# Nanobody mutants against a DUF2190 family protein

The target, a DUF2190 family protein: MTFLRQDGDLISAPFGGNVINRGQLVTVDAAGNAKAAEAGAKPFLGVAMENTGGLIKNEVRVYRTGVFQLAIDAVAAADLGKAVAIATSDKVTTTVSGTAPAIGQIVEVIDNKTVGVRLS

The starting nanobody, numbered sequentially along its chain: ELQLVESGGGLVQAGGSLTVSCAASGRTSSILVMAWSRQAPGKERELVAGIITGGDTKYADTVKGRFTISRDNAKNTLYLQMNSLKPEDTAMYYCAAEILAPQNPGFVDDYWGQGTQVTVSG

Backbone model:
Amino acid sequence: MTFLRQDGDLISAPFGGNVINRGQLVTVDAAGNAKAAEAGAKPFLGVAMENTGGLIKNEVRVYRTGVFQLAIDAVAAADLGKAVAIATSDKVTTTVSGTAPAIGQIVEVIDNKTVGVRLS
Amino acid sequence: ELQLVESGGGLVQAGGSLTVSCAASGRTSSILVMAWSRQAPGKERELVAGIITGGDTKYADTVKGRFTISRDNAKNTLYLQMNSLKPEDTAMYYCAAEILAPQNPGFVDDYWGQGTQVTVSG
């Protein structure tokens, strides 16, 4: 039976003792726990609201939606609207592929190394 | 910087009462949540009680009805009144606060005190 469990903009996820810092991109590891992202095709979860191990010992709050300021190695105004993939836990790349799937789109070009990314 | 300093811990007999306090100083205007957590030797830390800036409270089931969290905003002091104490309440009690990250709107930081020991005998 399908029913609403939460609105989906901010979720809580188990992290299994993984260390995640606020503002990091978050994926899911093989055990189903949230972890700080690395480049690759692991399932993307969102952006961490908080450091792990805070008031809620076993879960971390993660933003599923929103526009987040993220680092990028190089970007120009013409890259507005381009899809981005994970490069590191706090950096994106416009190099999107089957092994580096898109996590969102550039909706702001702040400077040549900084973008606003809307999560998809 | 936010600093949290606990006090009021000690030795108490089972069935007794004790109040622990936490004095907050520094960036106290950014506090969203204050809470008490505890950790007994060899056990995982557990959230005991929490209070948000608007005054709503939450309690762990194990302490509900026996413990009362309160906050004096004028003194920036958090209290935990513990009644009907049991030996299993023996733990290090930590004050914690969740605050707005000063440079990152939408993100939060957690701050922790060094703890105060509560020991319940009998």

All structures and binding effects here are computed predictions, not laboratory measurements.

## Mutant 1

Do the nanobody replacements Gly106 to Tyr, Phe107 to Arg and Val108 to Tyr together hurt or help binding?

Prediction: They hurt. In the starting CDR3 loop, Gly106 and Val108 make backbone hydrogen bonds to target Tyr63 and Met49 respectively, while Phe107 lies against a largely hydrophobic patch. The mutant cannot be placed reliably, and no single replacement can be blamed. The starting design remains the current lead.

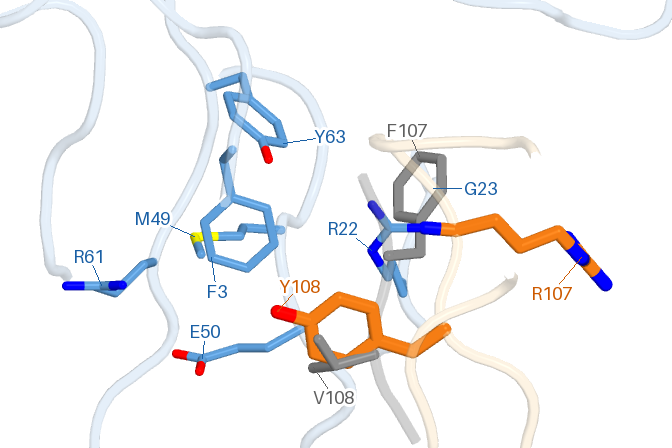
Phe107 to Arg and Val108 to Tyr near target Arg22, Met49 and Tyr63, with old side chains gray, new ones orange and target residues blue. Dashes in these pictures mark polar contacts in a single prediction; the description keeps to bonds found in a majority of the models.

## Mutant 2

What is the effect of Phe107 to Trp on binding?

Prediction: Negative. The phenyl ring nestles among target Arg22, Gly23, Val47, Ala48, Met49 and Phe68. Tryptophan, though also aromatic, yields no dependable complex, perhaps because it is too bulky.

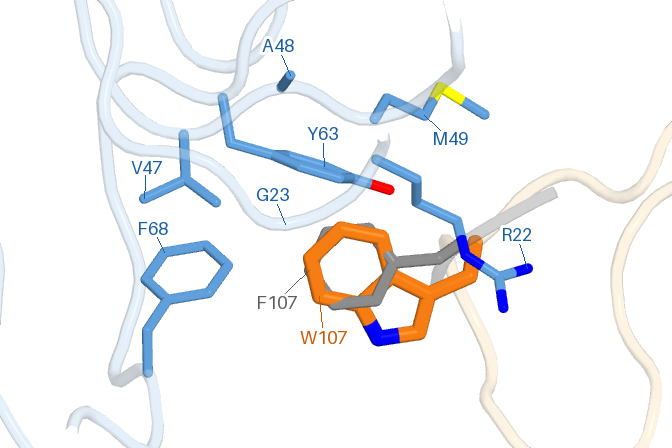
Phe107 to Trp among target Val47, Met49 and Phe68.

## Mutant 3

What does Phe107 to Pro do to binding?

Prediction: It weakens binding. Proline offers much less surface to that patch and constrains the backbone. Either could explain the loss, though its own contacts are uncertain.

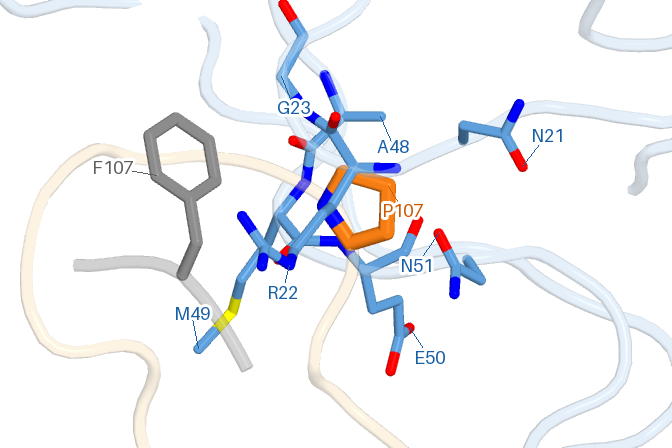
Phe107 to Pro, overlaid on the earlier pose near target Arg22, Ala48 and Met49.

## Mutant 4

Does Asp110 to Phe, in CDR3, hurt or help binding?

Prediction: It hurts. Aspartate sits near the like charge of target Glu50, but also touches target Gly54 and hydrogen-bonds to the Leu55 backbone. Phenylalanine gives no trustworthy placement; losing the hydrogen bond may cost more than removing the repulsion gains.

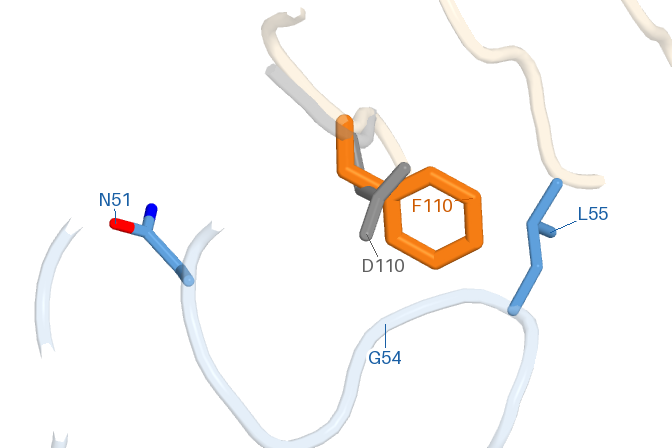
Asp110 to Phe, overlaid on the earlier pose near target Gly54 and Leu55.

## Mutant 5

What is the effect of Gln103 to Asp on binding?

Prediction: Positive. This CDR3 glutamine has no lasting contact with the target, whereas aspartate forms a salt bridge with target Arg22. The added charge pairing probably explains the gain. This mutant becomes the current lead, and Asp103 is carried forward.

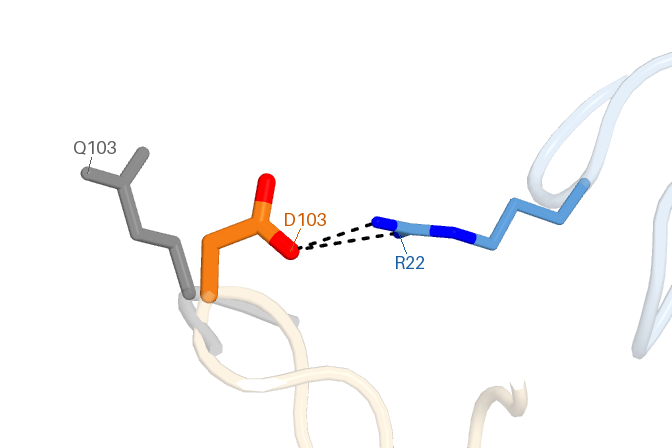
Gln103 to Asp beside target Arg22.

## Mutant 6

What do Asp103 to Gln, Phe107 to Trp and Asp110 to Met together do to binding?

Prediction: They weaken it greatly against the current lead. The nanobody gives up a salt bridge to target Arg22 and the side chain bonded to target Leu55, while enlarging the ring at 107. The resulting complex is uncertain, and the effects cannot be separated.

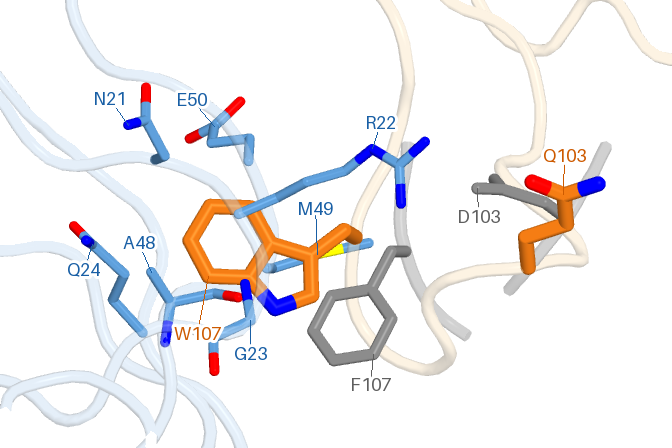
Phe107 to Trp and Asp103 to Gln, overlaid on the earlier pose near target Arg22 and Met49.

## Mutant 7

Do Ala101 to Tyr, Asn104 to Trp and Phe107 to Lys together hurt or help binding?

Prediction: They hurt badly. Two CDR3 residues that only graze target Arg22 become bulky, and a charge replaces the ring on the hydrophobic patch. Crowding and lost packing are both plausible, but no reliable structure distinguishes them.

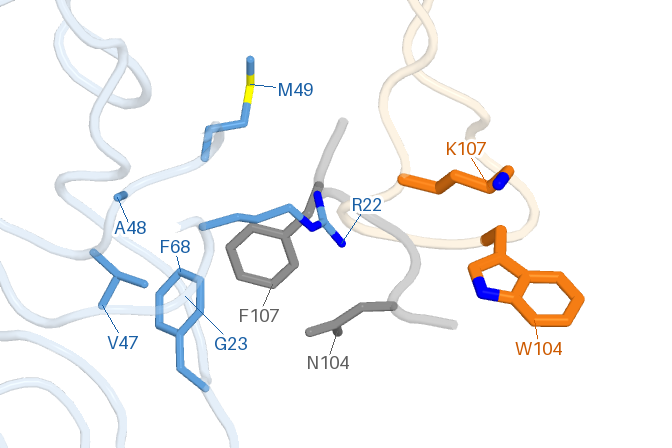
Phe107 to Lys and Asn104 to Trp near target Arg22, Met49 and Phe68.

## Mutant 8

What is the effect of Glu98 to Asp, in CDR3, on binding?

Prediction: Strongly negative. Glutamate forms a salt bridge with target Arg61, despite lying near target Glu50. Aspartate keeps the charge but is one carbon shorter, so reach probably matters, although its position is unresolved.

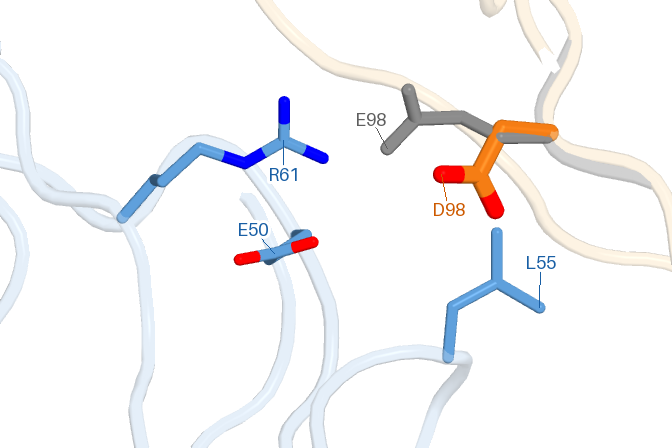
Glu98 to Asp, overlaid on the earlier pose near target Glu50, Leu55 and Arg61.

## Mutant 9

What does Asp110 to Met alone do to binding?

Prediction: It weakens binding sharply. Aspartate's contacts with target Gly54 and Leu55 give way to no clear arrangement. Methionine fails as phenylalanine does, suggesting that hydrophobic bulk alone cannot substitute for hydrogen bonding here.

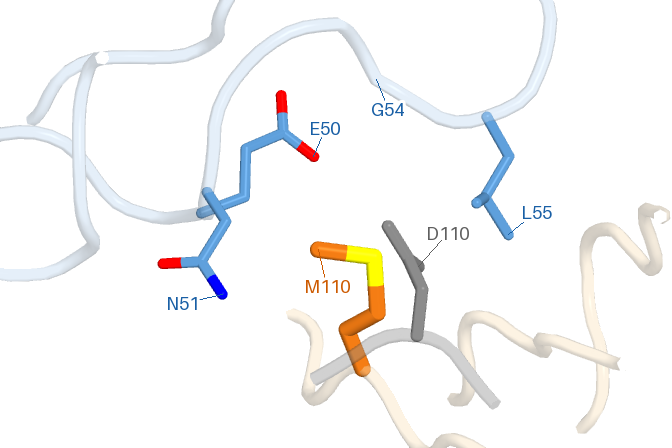
Asp110 to Met beside target Glu50, Gly54 and Leu55.

## Mutant 10

Does Phe107 to Arg alone hurt or help binding?

Prediction: It hurts severely. Arginine would bring a positive charge close to target Arg22, in place of a ring suited to target Val47, Met49 and Phe68. That mismatch is an inference, since the mutant has no settled pose.

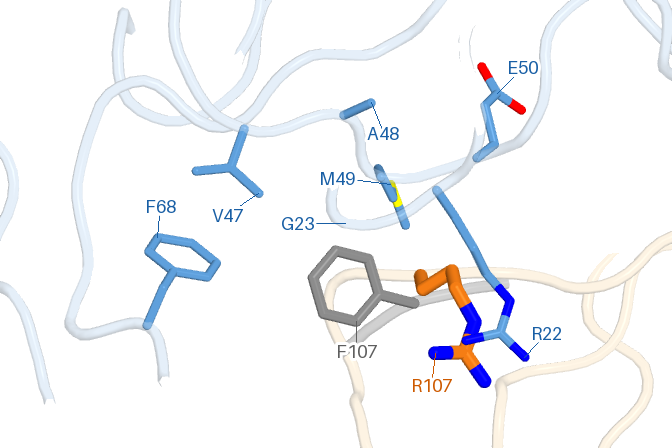
Phe107 to Arg, overlaid on the earlier pose near target Arg22, Val47 and Phe68.

## Mutant 11

What is the effect of Leu100 to Pro on binding?

Prediction: Neutral. Neither residue keeps contact with the target from this CDR3 position, which may explain the tolerance. Nanobody Asn104 gains packing against target Leu4 without notable benefit, so the current lead keeps leucine.

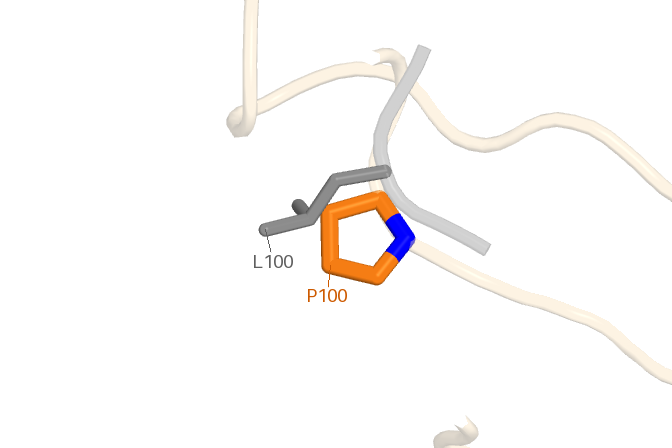
Leu100 to Pro, with no target residue near enough to draw.

## Mutant 12

What does Asp109 to Gly do to binding?

Prediction: It weakens binding greatly. Like Asp103, this CDR3 aspartate forms a salt bridge with target Arg22. Glycine removes the charge and may loosen the loop; no convincing complex emerges.

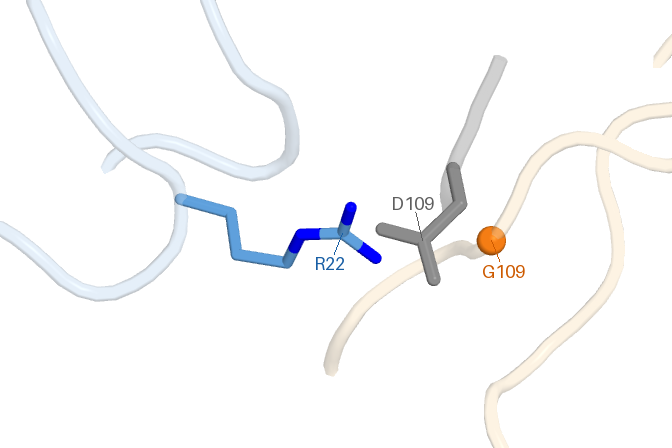
Asp109 to Gly beside target Arg22.

## Mutant 13

Does Ala101 to Asn hurt or help binding?

Prediction: It hurts badly. Alanine only brushes target Arg22, and asparagine cannot be located reliably, so contacts do not explain so large a loss. Space may be tight.

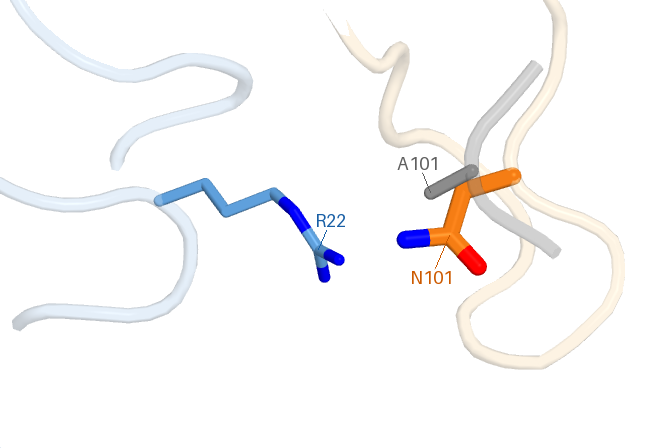
Ala101 to Asn, overlaid on the earlier pose near target Arg22.

## Mutant 14

What is the effect of Asp103 to Glu on binding?

Prediction: Negative. Glutamate retains the charge that pairs with target Arg22, yet the complex becomes uncertain. The longer, more flexible side chain may suit that salt bridge less well.

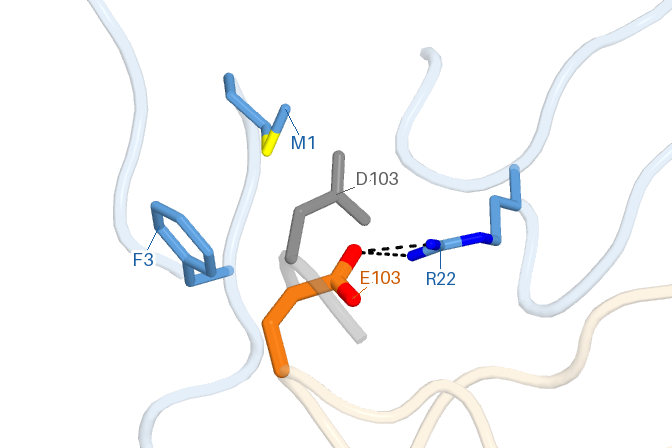
Asp103 to Glu near target Met1, Phe3 and Arg22.

## Mutant 15

What does Gly106 to Phe do to binding?

Prediction: It strengthens binding. Glycine offers only a backbone hydrogen bond to target Tyr63. Phenylalanine keeps that bond and rests its ring against the same tyrosine, and this extra packing likely accounts for the improvement. The current lead now carries Asp103 and Phe106.

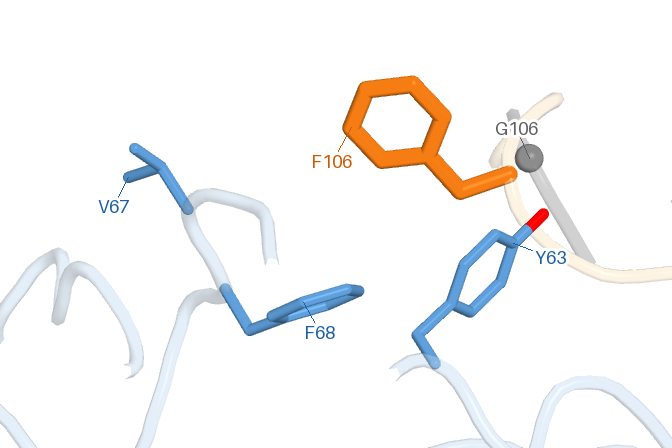
Gly106 to Phe beside target Tyr63, Val67 and Phe68.

## Mutant 16

Does Ala101 to Glu hurt or help binding?

Prediction: It hurts severely. Alanine lightly touches target Arg22, but an opposite charge here produces no dependable pose. With asparagine also unfavorable, small size seems more important than polarity.

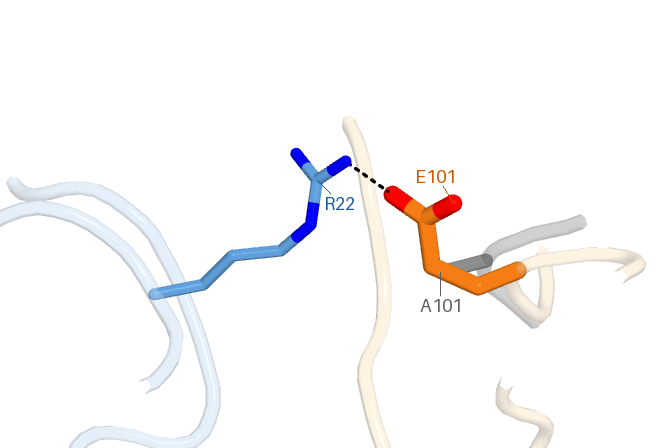
Ala101 to Glu beside target Arg22.

## Mutant 17

What is the combined effect of Ile52 to Asn, Phe106 to Arg and Asp110 to Tyr on binding?

Prediction: Strongly positive. In CDR2, Ile52 has no persistent target contact, whereas asparagine packs against target Phe3 and hydrogen-bonds to its backbone.

Arg106 keeps the backbone bond and packing with target Tyr63, adding a backbone bond to target Arg5 and packing against target Phe68. Arginine's long chain and flat tip can lie well against aromatic rings.

Asp110 touches target Gly54 but sits near the like charge of Glu50. Tyrosine removes that charge, hydrogen-bonds to target Glu50 and Arg61, and lies against Glu50, Gly54 and Leu55. Its hydroxyl may supply what phenylalanine and methionine lack.

Elsewhere, nanobody Val33 gains contact with target Leu4, Pro105 a backbone bond to target Arg5, and Phe107 contact with target Tyr63. None of the three replacements is tested alone, so the credit belongs to the set, and all are kept.

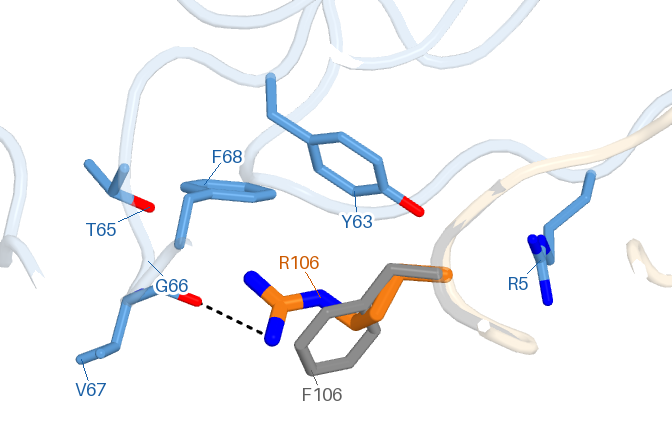
Phe106 to Arg near target Arg5, Tyr63 and Phe68.

## What the predictions favor

Mutant 17 is the best overall and is predicted to bind far better than the start. It carries Ile52 to Asn, Gln103 to Asp, Gly106 to Arg and Asp110 to Tyr.

Its sequence: ELQLVESGGGLVQAGGSLTVSCAASGRTSSILVMAWSRQAPGKERELVAGINTGGDTKYADTVKGRFTISRDNAKNTLYLQMNSLKPEDTAMYYCAAEILAPDNPRFVDYYWGQGTQVTVSG

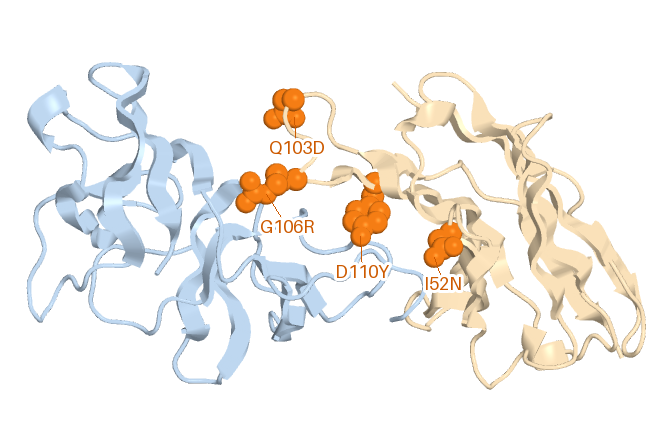
The whole final complex, target pale blue and nanobody pale orange, with side chains that differ from the start as orange spheres.

CDR3 carries most of the modelled interface. The predictions favor phenylalanine at 107 on the target's Val47, Met49 and Phe68 patch, beside the backbone pairing of nanobody Val108 with target Met49. They also favor acids of suitable length: aspartates at 103 and 109 for target Arg22, and glutamate at 98 for target Arg61.

Position 106 does well with a side chain that packs against target Tyr63 while preserving the backbone bond. The best combination has arginine there, a hydrogen-bonding aromatic at 110 and asparagine at 52 against target Phe3. Framework Glu44 and Arg45 add contacts with the target loop spanning Gly53 to Lys57, though their importance is untested.

The predictions disfavor a larger ring, proline or positive charge at 107, enlarging Ala101, changing acid length at 98 or 103, glycine at 109, and purely hydrophobic side chains at 110.